# Nanobody design against a Pasteurella CDI immunity protein

The starting design is a 121-residue nanobody (VHH) that sits with all three CDR loops on its target, a CDI immunity protein domain-containing protein from Pasteurella. All structures and binding effects here are computed from modelled interfaces rather than measured.

Target (possibly a single domain): MKYLYELKNNFENKKAFDLYYALKEILKEKRMSFNEIIFEFSQGLSVISGAYTILLDEDWDTPSDYGTVEIYIGETSTILDIETYVLLVESVCENYLNYHPEDKERIDKYIDKINERYAEFFDK

Starting design: EVQLVESGGGTVQPGGSLRLSCEVSGTIRRIFFMGWDRQAPGKQRELVATINTFDSTNYADSVKGRFAISRDKDKNTVYLEMNNLKPEDTAVYYCDVTVLLRGRRRVDHSWGQGTQVTVSS

Co-folded model of the target and the binder:
């Protein structure tokens, strides 16, 4: 998981520690591959591991109210703006492709879908 | 709320086979993982197998090649096919699900009541 560990400071600089730790723990658990995680993100679907949840819009109780990424660590949560979430996910995907260029076509499609899905948040 | 209905346990001789099943129901928005844990008397509970929404599977080293996990999406049911059973497989087997319930913003981890598997001559 060097592609994620190398970006720790990028997450810290964006005040997104909980997203970094959630992704790290989800990947360490090995119940989902990186490709599977990014596919779920491209569909607006949450990903989880143990006490960590990255809650996205398709799993929101009231989808019309969706406006932030919520990251749960046990009973506590933090809020991350969707623009920061998208940019950080793109950065991880770009670095992942430096280590796994064989996945380029698939990951590029998922990134395109992520950008399309959240485009309205960038114009506001 | 979530309900887990486990079945398929029993007593078999070494080398025998059993198939466990667990039907999941309730106020579920989404199931993330389904799986099986086991606990032998005086031992800690251990993970046996998990399956994700992509049908990607994960197994404990002690059961690889002998056990197979699968699911039926239409029935929200997970299965554990246990082959070439050994005395050390004797345990209570628990259905284990990770779900997001309707009206909740964090996942719940739920276990069934367990079904006994006994491997003895």
């Amino acid at each position: 998981m060097k592609y994620l560990y190398e970006l720790k400071n990028n997450f810290e600089n964006k005040k997104a520690f909980d997203l970094y730790y959630a992704l790290k723990e989800i990947l360490k658990e090995k119940r989902m591959s990186f490709n599977e995680i990014i596919f779920e993100f491209s569909q607006g679907l949450s990903v989880i591991s143990g006490a960590y949840t990255i809650l996205l819009d398709e799993d929101w109780d009231t989808p019309s109210d969706y406006g932030t990424v919520e990251i749960y660590i046990g009973e506590t949560s933090t809020i991350l703006d969707i623009e920061t979430y998208v940019l950080l996910v793109e950065s991880v995907c770009e670095n992942y492709l430096n280590y796994h260029p064989e996945d380029k076509e698939r990951i590029d499609k998922y990134i395109d879908k992520i950008n399309e899905r959240y485009a309205e948040f960038f114009d506001k | 709320e979530v309900q887990l209905v486990e079945s398929g346990g029993g007593t078999v001789q070494p080398g025998g086979s059993l198939r466990l099943s667990c039907e999941v129901s309730g106020t579920i928005r989404r199931i993330f993982f389904m799986g099986w844990d086991r606990q032998a008397p005086g031992k800690q509970r251990e993970l046996v197998a998990t399956i994700n929404t992509f049908d990607s599977t994960n197994y404990a080293d002690s059961v690889k090649g002998r056990f197979a996990i699968s699911r039926d999406k239409d029935k929200n049911t997970v299965y554990l096919e246990m082959n070439n059973l050994k005395p050390e497989d004797t345990a209570v087997y628990y259905c284990d699900v990770t779900v997001l319930l309707r009206g909740r913003r964090r996942v719940d981890h739920s276990w069934g009541q367990g079904t006994q598997v006994t491997v003895s001559s």

Numbering is sequential along each chain and follows no antibody scheme. CDR1 reaches the target's acidic Glu40, Asp59 and Asp61, CDR2 lies against the helix carrying Glu36 and Phe39, and CDR3 covers strand residues including Ile48 and Tyr72. Each round modifies the reference, meaning the best design so far.

## 1. R30I and F33D

In a word, the prediction for R30I with F33D is worse, and by a wide margin. In CDR1, Arg30 forms salt bridges with target Glu40 and Asp59, while Phe33 packs against Arg31, Met32 and Ile48. The variant has no reliable pose. Losing a well-paired charge and swapping a packed ring for an acid could each be responsible.

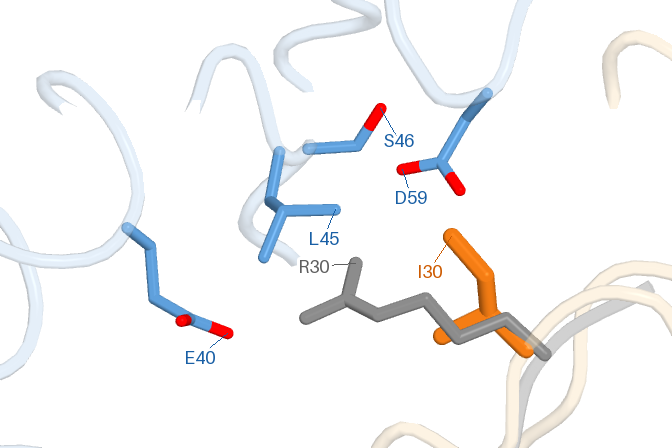
R30I overlaid on the earlier pose near target Glu40, Leu45, Ser46 and Asp59, with the old side chain gray, the new one orange and the target blue. These views use one predicted model apiece and draw its polar contacts as dashes; the description keeps to bonds found in a majority of the models.

## 2. F32Y and F54L

The F32Y and F54L variant is predicted to associate far less readily than the reference. Phe32 in CDR1 rests on target Ser46 and Ile48, and Phe54 in CDR2 on Glu36, Phe39 and Glu40. No dependable placement emerges for the variant, so the added hydroxyl and the lost ring cannot be judged separately.

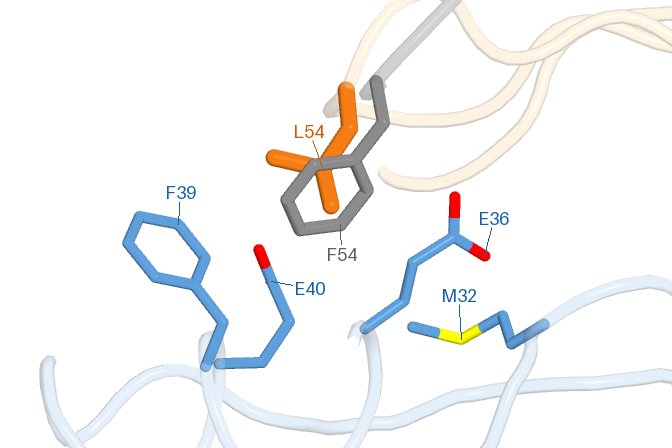
F54L with target Met32, Glu36, Phe39 and Glu40.

## 3. R29K and V107P

R29K with V107P likely makes a much tighter binder, by prediction, and the variant becomes the reference. In CDR1, Lys29 keeps arginine's salt bridge to target Asp61 and adds hydrogen bonds to the backbone of Asp59 and Trp60. In CDR3, Pro107 packs on Ile48 as valine does, and may stiffen the loop.

Binder Arg106 also gains a hydrogen bond to the backbone of target Gly74, while Phe33 and Arg105 give up some packing. Either replacement could account for the gain.

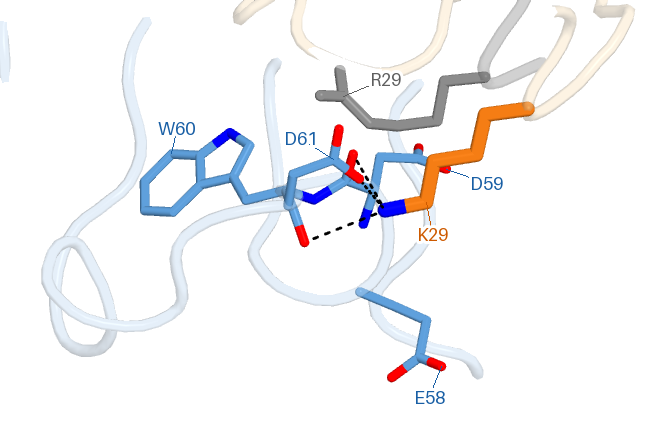
R29K with target Glu58, Asp59, Trp60 and Asp61.

## 4. F54Y and G103S

F54Y with G103S is computed to be unfavorable for binding. Tyr54 retains phenylalanine's packing and adds a hydrogen bond to target Glu40. In CDR3, however, Ser103 loses the backbone hydrogen bond that glycine makes to target Asp61. The loop may need glycine's flexibility, though a cost from the tyrosine cannot be excluded.

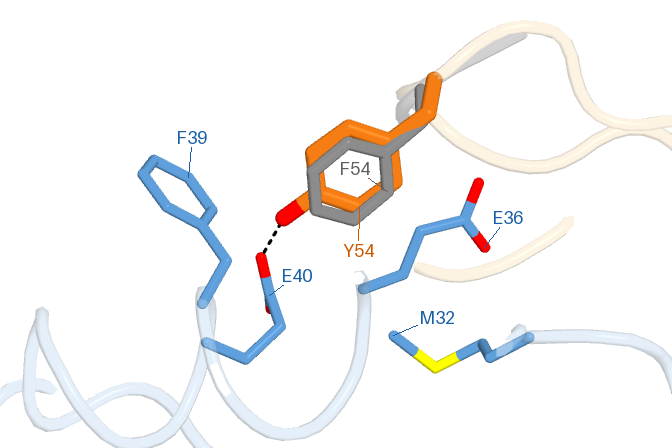
F54Y with target Met32, Glu36, Phe39 and Glu40.

## 5. T98D and P107Q

The prediction for T98D with P107Q comes down to much worse. In CDR3, Asp98 trades threonine's packing on target Ile48 for a salt bridge with Arg31. Gln107 still touches Ile48 and hydrogen-bonds to the backbone of Gly50. Meanwhile binder Thr50 loses Arg31, and Arg106 loses Gly74. The new polar bonds apparently fail to repay a disturbed fit around the hydrophobic Ile48.

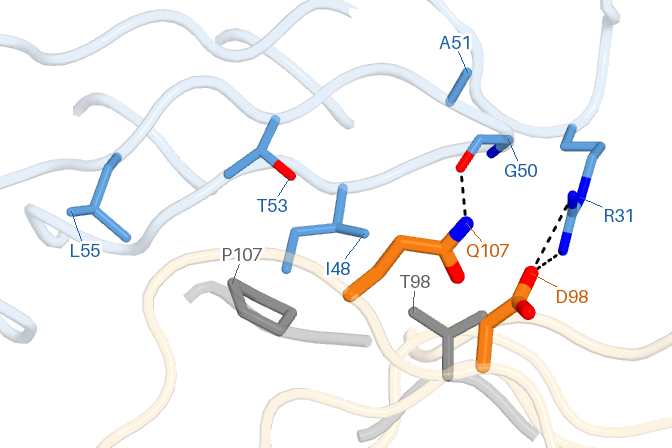
P107Q and T98D with target Arg31, Ile48, Gly50, Ala51, Thr53 and Leu55.

## 6. F54V and S56A

With F54V and S56A, modelled association is far weaker than for the reference. Valine is much smaller than the ring lying on the target helix, and alanine lacks the hydroxyl through which Ser56 hydrogen-bonds to target Glu36. The variant cannot be placed with confidence, perhaps because CDR2 loses both holds on that helix.

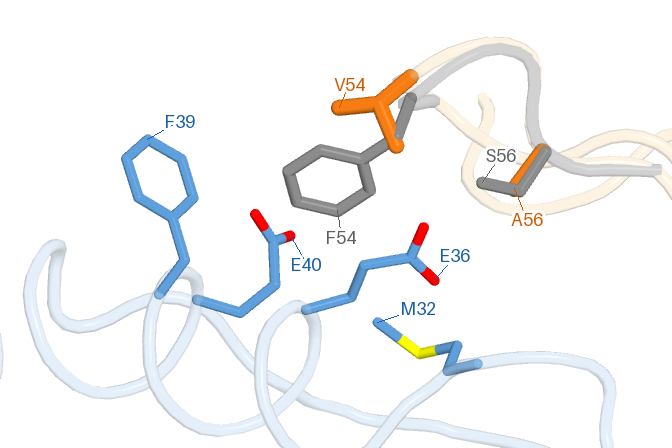
F54V and S56A overlaid on the earlier pose near target Met32, Glu36, Phe39 and Glu40.

## 7. T98S

T98S is expected to make a much looser binder. Thr98 packs against target Ile48, and with serine there is no trustworthy pose. Only a methyl group is removed, which suggests that it matters for this packing or for the shape of the base of CDR3.

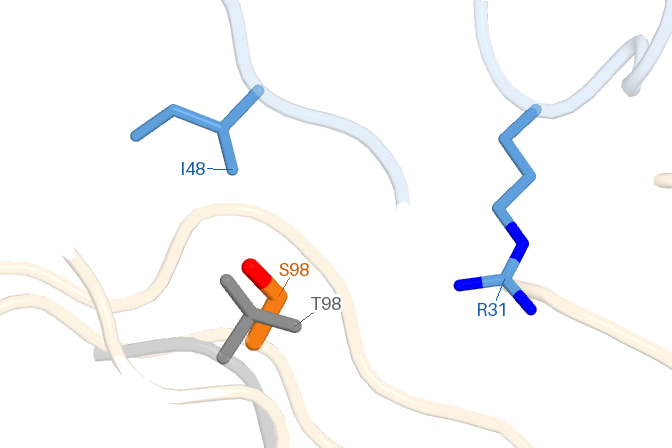
T98S with target Arg31 and Ile48.

## 8. R104G

R104G is unfavorable for predicted binding. This CDR3 position only grazes target Asp61 with either residue, so its own contacts do not explain the result. Binder Arg106 does lose its bond to the backbone of target Gly74. Glycine may loosen the loop, and it removes a positive charge near an acidic surface.

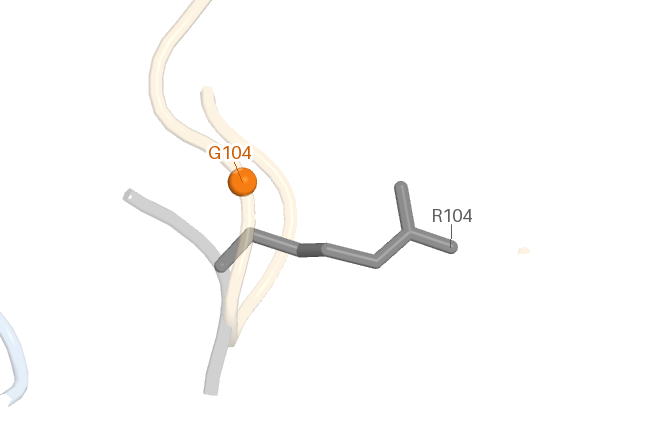
R104G, with no target residue close enough to be drawn.

## 9. S56R and T98Y

Summed up, S56R with T98Y is far worse in the prediction. Ser56's hydrogen bond to target Glu36 and Thr98's packing on Ile48 give way to a complex with no settled arrangement. Arginine could in principle pair with the glutamate, but both new side chains are much bulkier and may not fit.

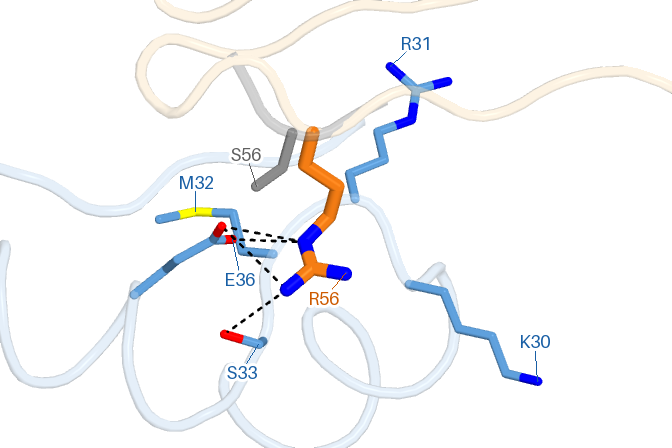
S56R with target Lys30, Arg31, Met32, Ser33 and Glu36.

## 10. F54T

The F54T variant is predicted to associate much less readily than the reference, and it has no convincing pose. A small polar side chain probably cannot cover target Glu36, Phe39 and Glu40 as phenylalanine does. This lone replacement agrees with the leucine and valine variants: of the replacements tried here, only the aromatic tyrosine comes with a defined pose.

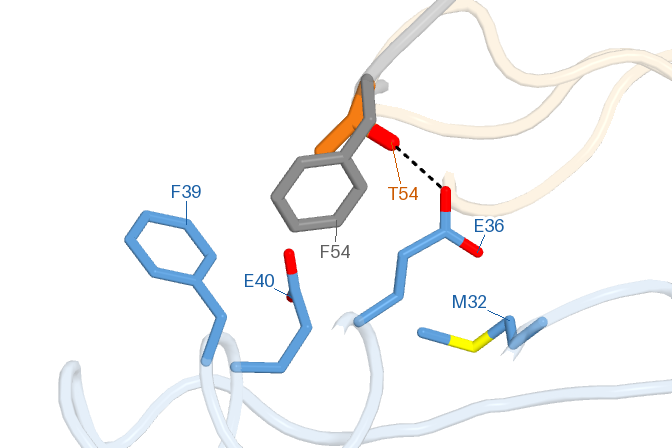
F54T with target Met32, Glu36, Phe39 and Glu40.

## 11. R106L and H109Q

R106L with H109Q is predicted to bind more tightly, and both CDR3 replacements enter the reference. Leu106 gives up arginine's salt bridge with target Glu75 and its bond to the Gly74 backbone, keeps the packing on Tyr72, and adds Thr53. His109 only brushes target Arg31 and Gly50, and Gln109 has no lasting contact. Nonpolar coverage of the strands is a plausible source of the gain, though leucine is not tested alone.

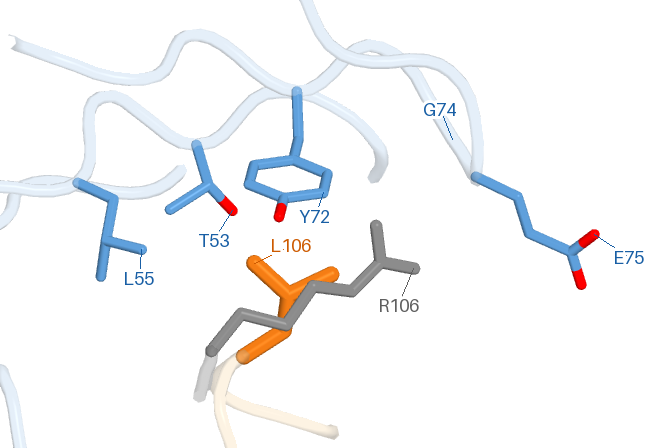
R106L with target Thr53, Leu55, Tyr72, Gly74 and Glu75.

## 12. S56V and P107L

S56V with P107L is computed to be strongly unfavorable for binding, leaving the pose uncertain. Valine cannot make Ser56's hydrogen bond to target Glu36. Leucine is hydrophobic, like the proline on Ile48, but is larger and constrains the backbone less. Either change could be responsible.

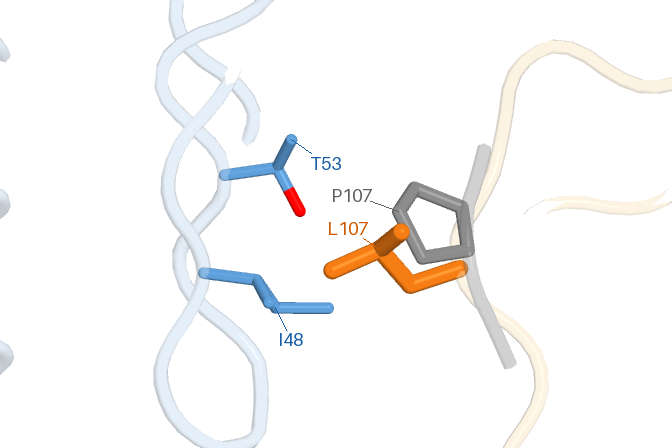
P107L overlaid on the earlier pose near target Ile48 and Thr53.

## 13. L100G and R104H

The short verdict on L100G with R104H is worse predicted binding. Gly100 loses leucine's packing on target Asp59, and His104 loses arginine's marginal touch on Asp61. In CDR1, Lys29 drops its bond to the Trp60 backbone and Phe32 leaves Ser46. These CDR3 residues may therefore help seat the neighboring loop.

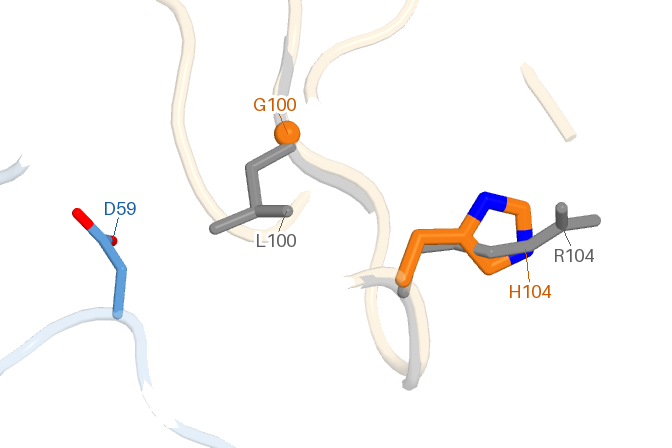
L100G and R104H with target Asp59.

## 14. N58L

The N58L variant is predicted to associate more readily and becomes the reference. In CDR2, Asn58 hardly reaches target Lys30, whereas Leu58 packs against it. Lysine's long hydrocarbon stem offers a nonpolar surface, so leucine probably extends the interface at its edge.

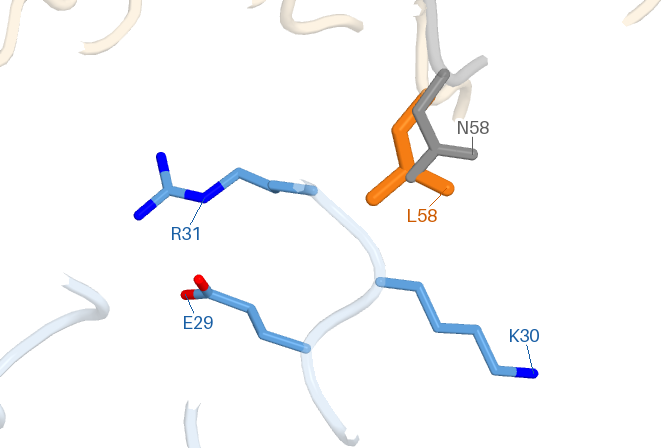
N58L with target Glu29, Lys30 and Arg31.

## 15. F32W

F32W likely loosens binding in the model. Trp32 keeps phenylalanine's packing on target Ser46 and Ile48 and adds a hydrogen bond to the Ser46 backbone. However, binder Lys29 and Leu100 lose their packing on Asp59, and Phe33 loses the Ile48 contact it has in the current reference. The larger ring seems to displace its neighbors.

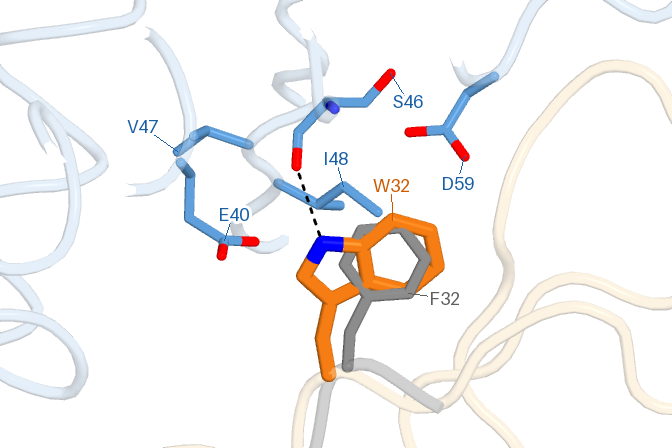
F32W with target Glu40, Ser46, Val47, Ile48 and Asp59.

## 16. F33W

F33W is predicted to be unfavorable for binding. Phe33 spans target Arg31, Met32 and Ile48, while Trp33 reaches only Arg31, and binder Thr50 loses its own contact with that arginine. Tryptophan is probably too large to settle into the same space.

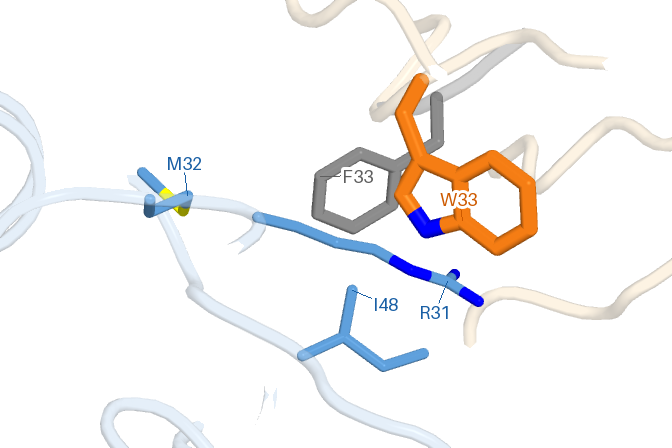
F33W with target Arg31, Met32 and Ile48.

## The final design and what the target wants

The best design is the reference from round 14, carrying R29K, N58L, R106L, V107P and H109Q. It has a confidently modelled interface and is predicted to bind far better than the start.

Final design: EVQLVESGGGTVQPGGSLRLSCEVSGTIKRIFFMGWDRQAPGKQRELVATINTFDSTLYADSVKGRFAISRDKDKNTVYLEMNNLKPEDTAVYYCDVTVLLRGRRLPDQSWGQGTQVTVSS

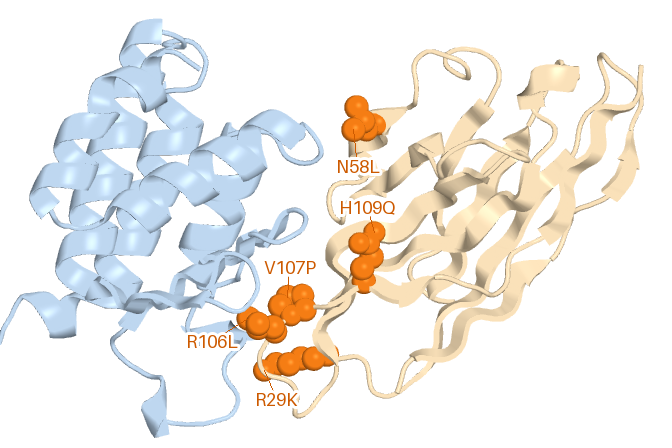
The final complex, with the target pale blue, the binder pale orange and side chains that differ from the start as orange spheres.

The predictions favor positive charge facing the target's acidic patch, with binder Lys29 at Asp61 and Arg30 between Glu40 and Asp59. Leu100 and the Gly103 backbone support this region, and Arg105 pairs with target Glu70. Around target Ile48, they favor closely fitted packing from Phe32, Phe33, Thr98 and Pro107.

On the target helix, the favored arrangement is an aromatic ring at binder position 54, preferably phenylalanine, with small polar Asn52 and Ser56 bonding to Glu36. At the edges, leucine suits position 58 against target Lys30 and appears to suit position 106 against Thr53 and Tyr72.

The predictions argue against tryptophan at binder positions 32 and 33, a small side chain at 54, glycine at 104, and even trimming Thr98 to serine. The case for keeping Arg30, Ser56, Leu100, Gly103 and Pro107 is less certain, because it rests on paired replacements. A new hydrogen bond or salt bridge is no assurance of better predicted binding, particularly when existing packing is lost with it.